# Design review: a nanobody against a Burkholderiaceae protein

The target is a gamma-butyrobetaine hydroxylase-like N-terminal domain-containing protein from Burkholderiaceae.

Target sequence: MKWPSEVRLDRGARVLTLRWPDGNELTIGHAQLREACPCAECRRLRLGGDVVRAAQGLTVTDLQSMGYGMQIVFSDGHARGIYPWTYLAQLA

Starting nanobody, numbered sequentially along the chain: QVQLVESGGGLVQAGGSLRLSCAASRYTFSDNSVAWFRRAPGKEREFVAAINVGFGLTYYADSVKGRFTISRDHAKNTVSLQMNSLRPEDTAVYYCAIYKRSRDYIYVLRPNYWGQGTRVTVSA

The predicted pose of the binder on its target:
């Protein structure tokens, strides 16, 4: 699995766009990212039967590459998720 | 300008430990992600571990999980990689790198700053 070359944050459209070196692109909504957060807290909630929900109007505010993936910071203050590139590719 | 200097490399027997350190001049690691990469002879550079300094979040490659620990020393403005239970396949030049936080886009394979590297050799 190749890593993307770029990630672009669009707060207005509330999407992330991932682009690979071969020109392929994937677009993932901010709400979808929040609801799919893979951090230990969110995973524990899902295992306990709770639903992880994105607030209406939720946006991604910041991105932080971690090399193998990125940390995503959301407008609700949630920032505990690190999203591997392979995981992000599966969400689209 | 910003310089990253790795230290702590050397020769160690399998099963041993080493502690690598990454220090920055003219730069504070406050809101950035610091990652360690390594390059073995004849191979591509690969990810080892990362820490998000502001949130304290860590991430490890599967090959080192449970053996390596990344940490930050705020007082010394350094990031360290404690490498335990070393194996011959851990032999590589180890590099630290900085990714700055972004509000619009990331170039995935281009950290903002790279260190010069420190050599680790693990003998059988």
């Amino acid at each position: 699995m190749k890593w993307p070359s770029e990630v672009r944050l669009d707060r207005g459209a509330r999407v992330l766009t991932l682009r690979w070196p071969d020109g392929n692109e994937l677009t993932i909504g901010h709400a979808q990212l929040r609801e799919a957060c893979p951090c230990a807290e969110c995973r524990r909630l899902r295992l306990g039967g709770d639903v992880v929900r994105a607030a209406q109007g939720l946006t991604v505010t910041d991105l932080q590459s971690m090399g193998y993936g990125m940390q995503i910071v959301f407008s609700d203050g949630h920032a505990r998720g690190i999203y591997p590139w392979t995981y992000l590719a599966q969400l689209a | 300008q910003v310089q990253l200097v790795e230290s702590g490399g050397g020769l160690v027997q399998a099963g041993g430990s080493l502690r690598l350190s990454c220090a920055a001049s003219r730069y504070t690691f406050s809101d950035n992600s610091v990652a360690w990469f390594r390059r073995a002879p004849g191979k591509e550079r690969e990810f080892v571990a990362a820490i998000n300094v502001g949130f304290g979040l860590t991430y490890y490659a599967d090959s080192v999980k449970g053996r390596f620990t990344i940490s930050r020393d705020h007082a010394k403005n350094t990031v360290s990689l404690q490498m335990n239970s070393l194996r011959p396949e851990d032999t590589a030049v180890y590099y630290c790198a900085i990714y700055k936080r972004s509000r619009d886009y990331i170039y995935v394979l281009r950290p903002n700053y790279w260190g010069q590297g420190t050599r680790v050799t693990v003998s059988a």

None of these binders has been made or tested, so all structures and binding effects are predictions.

## Round 1: R103D

Binder Arg103, in CDR3, forms a salt bridge with target Asp62 and a backbone hydrogen bond to target Arg11. Against the parent sequence, R103D roughly ties on predicted affinity and is not kept. Asp103 makes no stable contact, which suggests that this salt bridge contributes little.

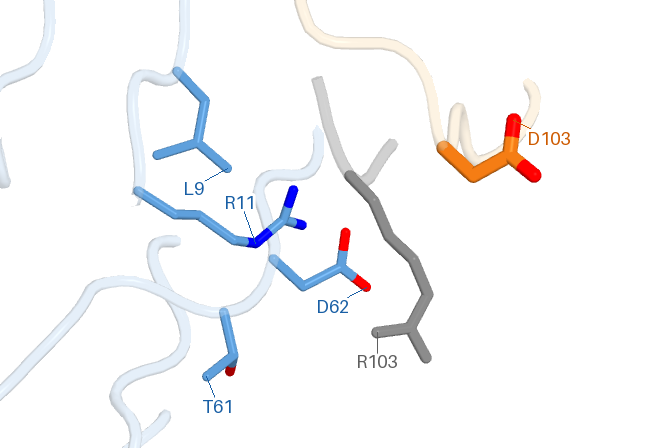
R103D near target Leu9, Arg11 and Asp62, with the old side chain gray, the new one orange and target residues blue. Each close-up shows one of several predicted models, with close polar atoms joined by dashes; the discussion ignores those that don't recur across predictions.

## Round 2: K100D

Binder Lys100, in CDR3, only grazes target Gln64. Think of K100D as about neutral for predicted binding; the parent sequence stays. Aspartate is equally peripheral, probably explaining why the charge reversal is tolerated.

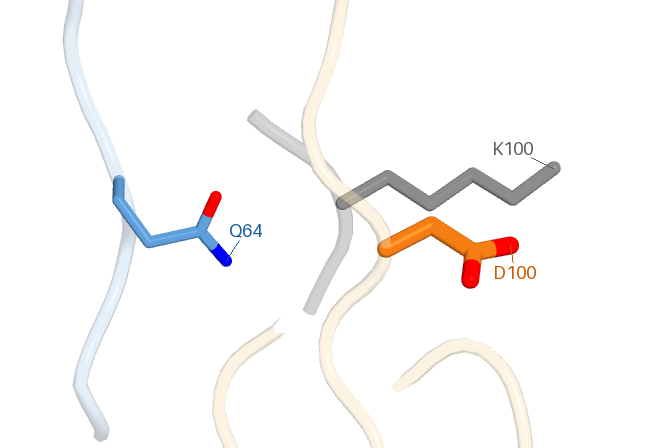
K100D beside target Gln64.

## Round 3: F55Y

Binder Phe55, in CDR2, rests against target Gln71 and Ala79. In this binder, F55Y has little effect on modelled binding and is set aside. Tyrosine keeps both contacts, and its hydroxyl apparently adds little.

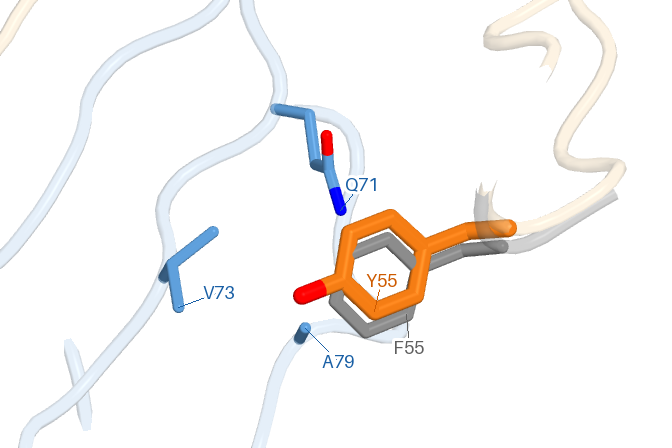
F55Y with target Gln71, Val73 and Ala79.

## Round 4: Y59E/R101Y/S102R

Binder Tyr59, in CDR2, lies against target Tyr68, Ile82 and Pro84. In CDR3, Arg101 contacts target Asp62 and Gln64, while Ser102 pairs backbones with target Leu63. With Y59E/R101Y/S102R, predicted affinity worsens, and the parent sequence stands.

The variant cannot be placed reliably on the target. A carboxylate on a hydrophobic patch could be costly, as could removing Arg101 from beside an acid, but the effects cannot be separated.

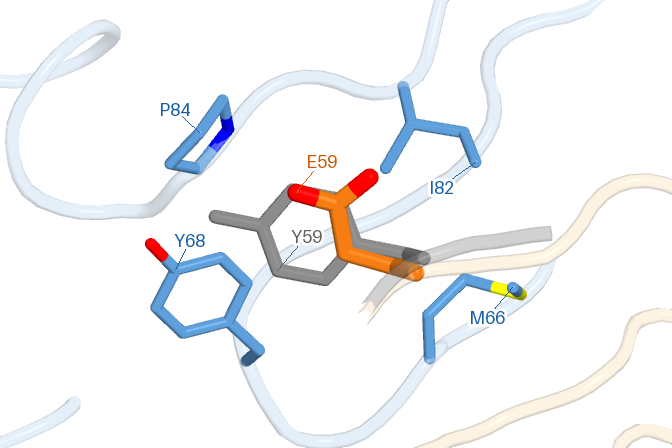
Y59E with target Met66, Tyr68, Ile82 and Pro84.

## Round 5: Y59M

Binder Tyr59, which touches target Tyr68, Ile82 and Pro84, now changes alone. Introducing Y59M is expected to raise binding, and the variant becomes the parent sequence. Methionine keeps those partners and adds target Met66 and Gly69. Its flexible, nonpolar chain may follow this surface more closely than a rigid ring does.

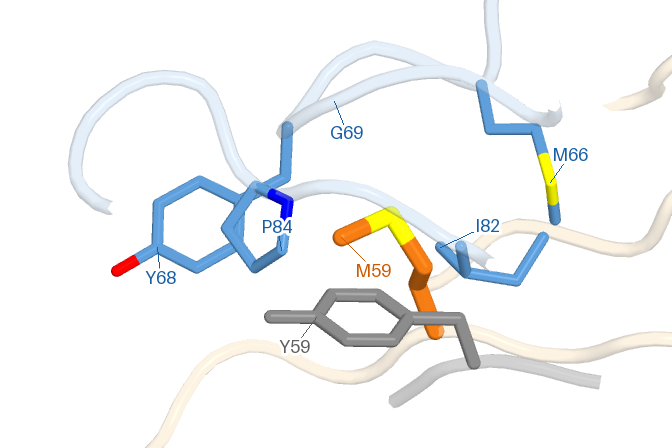
Y59M among target Met66, Tyr68, Gly69, Ile82 and Pro84.

## Round 6: M59Y/R101S/I106M

Binder Met59 covers that hydrophobic patch, and Arg101 now forms a salt bridge with target Asp62. Ile106, in CDR3, skims target Glu6, Val7 and Arg8. Against the parent sequence, M59Y/R101S/I106M loses heavily on predicted affinity and is dropped.

No dependable binding geometry emerges. Undoing Y59M and removing the salt bridge are plausible costs, while the share of I106M is unknown.

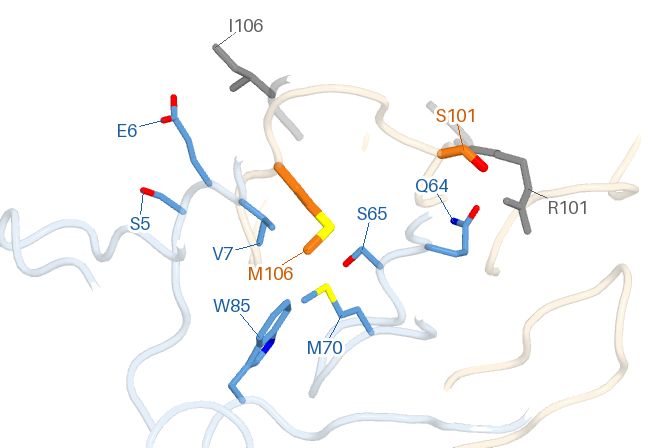
I106M and R101S, overlaid on the parent's pose, near target Glu6, Val7, Gln64 and Met70.

## Round 7: S33V

Binder Ser33, in CDR1, hydrogen-bonds to target Gln64 and the backbone of target Ser65. Think of S33V as a large downgrade to predicted binding; serine stays. Valine still touches target Gln64 and Met66 but makes neither bond. The likely problem is a branched nonpolar group where the target strand offers polar partners.

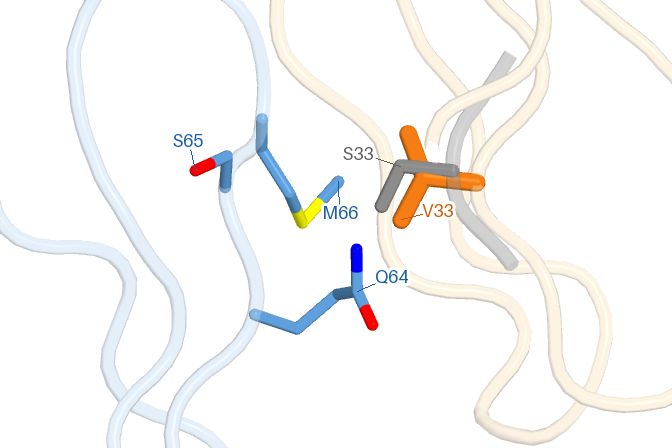
S33V against target Gln64, Ser65 and Met66.

## Round 8: M59Y/Y105T/Y107K

Binder Met59 sits on the patch around target Ile82, while Tyr105 and Tyr107, in CDR3, pair backbones with target Leu9 and Val7, respectively. Introduced together, M59Y/Y105T/Y107K leave modelled binding about level and are not adopted.

Tyr59 touches only target Tyr68. Thr105 meets target Glu6, with which Lys107 forms a salt bridge. Gains along this strand may offset the reduced packing at binder position 59.

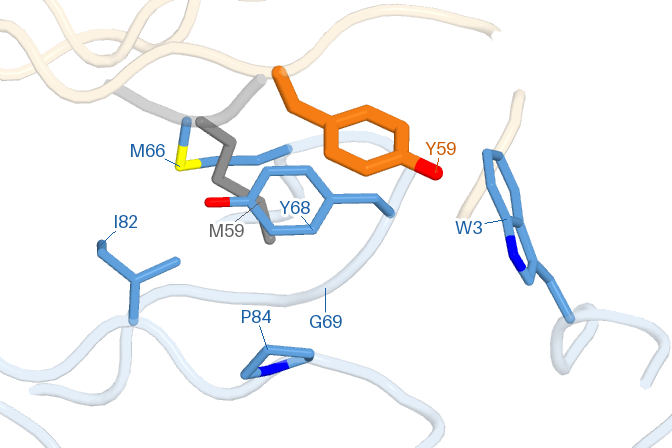
M59Y with target Trp3, Met66, Tyr68 and Ile82.

## Round 9: F55G/K100R/Y105T

Binder Phe55 contacts target Gln71 and Ala79, Lys100 brushes target Gln64, and Tyr105 pairs with target Leu9. With F55G/K100R/Y105T, predicted affinity worsens sharply, so the parent sequence remains.

Gly55 and Arg100 hold no lasting contacts, whereas Thr105 keeps the backbone bond. Glycine removes packing and may loosen CDR2, making it a reasonable suspect, though it is not tried alone.

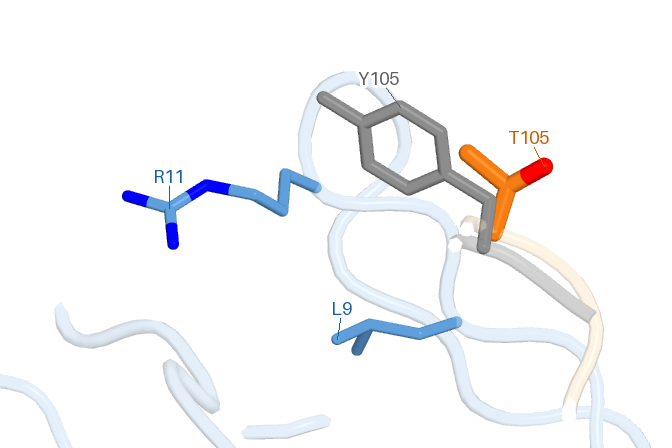
Y105T near target Leu9 and Arg11.

## Round 10: R101E

Binder Arg101 pairs its charge with target Asp62 and leans on target Gln64. Introducing R101E is expected to lower binding greatly, and arginine is retained. Glutamate keeps neither contact, and binder Ser33 loses its bond to target Gln64. Replacing attraction to an acid with repulsion probably contributes.

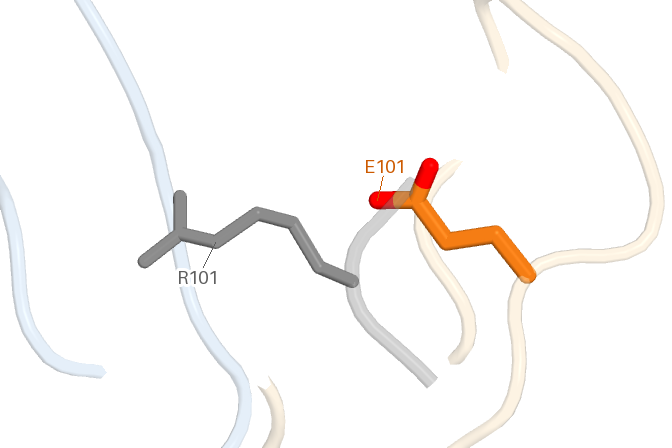
R101E, with the parent binder overlaid on the new pose and no target residue close enough to draw.

## Round 11: Y107F

Binder Tyr107 pairs backbones with target Val7 and touches target Leu63. Against the parent sequence, Y107F essentially ties on computed affinity and is not carried forward. Phenylalanine lies against target Glu6 instead, so the hydroxyl seems dispensable even though the contacts rearrange.

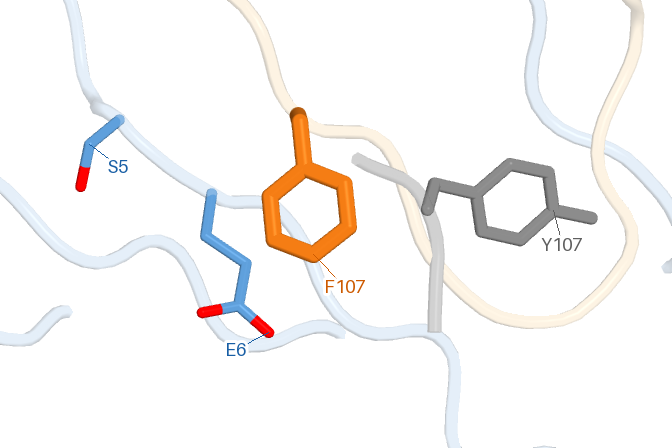
Y107F near target Ser5 and Glu6, with the parent binder overlaid on the new pose.

## Round 12: R101Q

Binder Arg101, the salt-bridge partner of target Asp62, becomes a neutral amide. Think of R101Q as a downgrade to predicted binding; it is discarded. Glutamine still reaches target Asp62 but cannot form an ion pair, suggesting that polarity alone does not replace arginine.

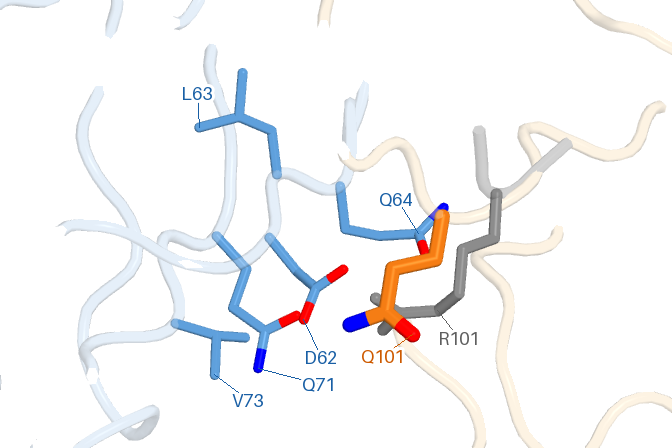
R101Q with target Asp62, Gln64 and Val73.

## Round 13: Y105T

Binder Tyr105 engages target Leu9 through a backbone hydrogen bond. Introduced alone, Y105T improves predicted binding and joins Met59 in the parent sequence.

Threonine rests on target Glu6, and binder Ile106 gains packing against target Val7 and Met70. A small, β-branched residue may help CDR3 settle along the target strand. This also points toward F55G or K100R as the liability in round 9.

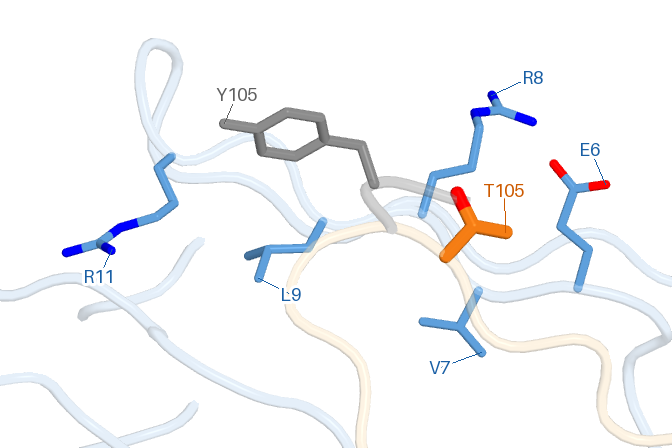
Y105T alongside target Glu6, Val7, Arg8 and Leu9.

## Round 14: F55L/M59Y/Y99W

Binder Phe55 touches target Gln71 and Ala79, and Met59 covers the patch around target Ile82. Tyr99, in CDR3, contacts target Ser65 and makes a backbone hydrogen bond to target Gln64. With F55L/M59Y/Y99W, predicted affinity improves greatly, and all three changes enter the parent sequence.

Leu55 sits against target Arg80 and Ile82, Tyr59 meets target Trp3 and Tyr68, and Trp99 spans target Ser65, Met66 and Gly67. The broader indole and redistributed nonpolar packing may fit these loops better, but the credit belongs to the set. Whether tyrosine now helps at position 59 or is merely tolerated is unresolved.

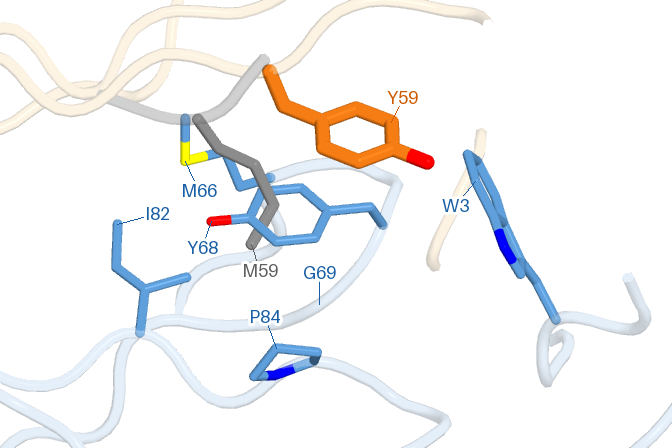
M59Y among target Trp3, Met66, Tyr68 and Ile82.

## Round 15: T58W

Binder Thr58, in CDR2, has only glancing contact with target Met66. Introducing T58W is expected to leave binding much as it is, and threonine stays. Tryptophan is just as marginal a contact, so its extra bulk probably lies outside the interface.

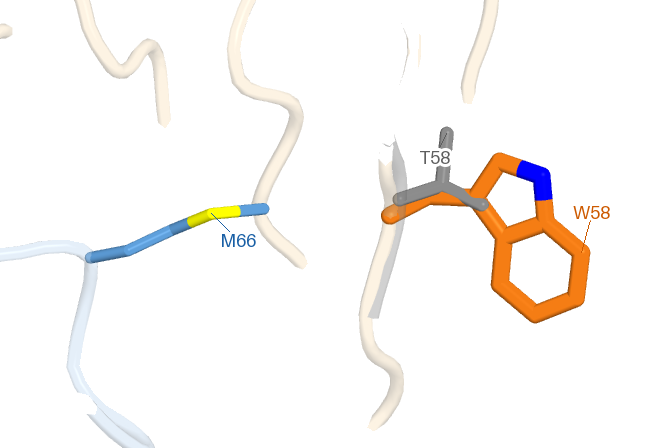
T58W near target Met66.

## Round 16: R101Q

In the current parent sequence, binder Arg101 lies across target Asp62, Gln64 and Val73. Against that parent, R101Q loses by a wide margin on predicted affinity and is rejected.

Glutamine finds no stable partner, the binder shifts, and its Leu55 loses contact with target Arg80. Arginine's long side chain may therefore help position the binder as well as supply charge.

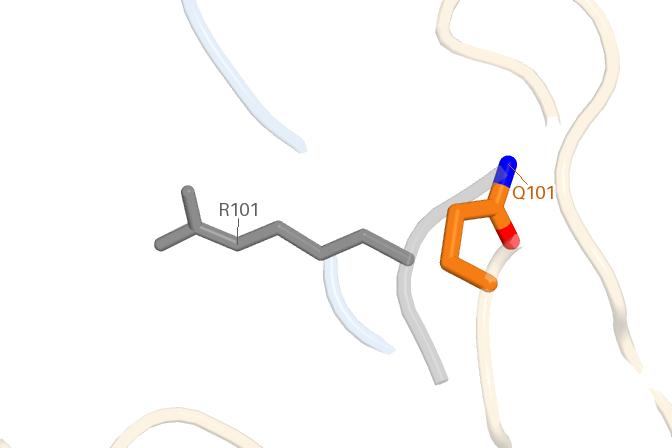
R101Q, with the parent binder overlaid on the new pose and no target residue within drawing range.

## The resulting design

The best design comes from round 14. It differs from the start by F55L/Y99W/Y105T and is predicted to bind far better.

Final sequence: QVQLVESGGGLVQAGGSLRLSCAASRYTFSDNSVAWFRRAPGKEREFVAAINVGLGLTYYADSVKGRFTISRDHAKNTVSLQMNSLRPEDTAVYYCAIWKRSRDTIYVLRPNYWGQGTRVTVSA

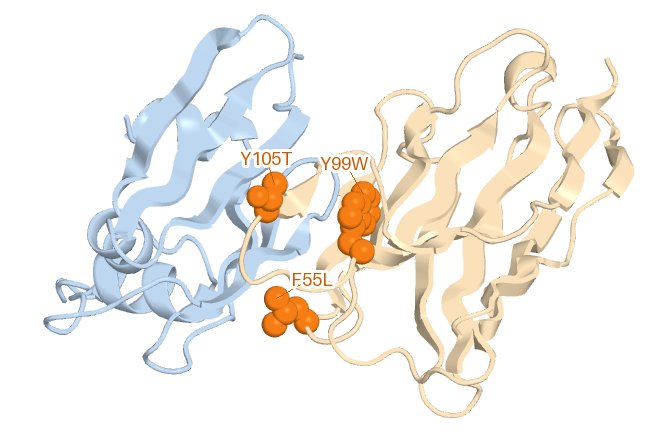
The final complex, with the target pale blue, the binder pale orange and the side chains changed by F55L/Y99W/Y105T as orange spheres.

## What this target wants

The predictions favor a CDR3 that pairs with the target's strands: binder Ser102, Asp104, Ile106 and Val108 bond to the backbones of target Leu63, Leu9, Val7 and Ser5, respectively. Within that stretch, threonine is preferred to tyrosine at binder position 105. The clearest side-chain preferences are a small hydroxyl at binder position 33, facing target Gln64 and Ser65, and arginine at 101, beside target Asp62.

Around these polar anchors, the models favor nonpolar packing on target Trp3, Met66, Tyr68 and Ile82. Binder Leu55, Tyr59 and Trp99 are best kept as a set, although methionine is preferred at 59 in the starting background.

The single changes tried at binder positions 58, 100, 103 and 107 make little predicted difference. The predictions argue against valine at 33, against neutral or acidic replacements at 101 and, less certainly, against glycine at 55 or an acid at 59.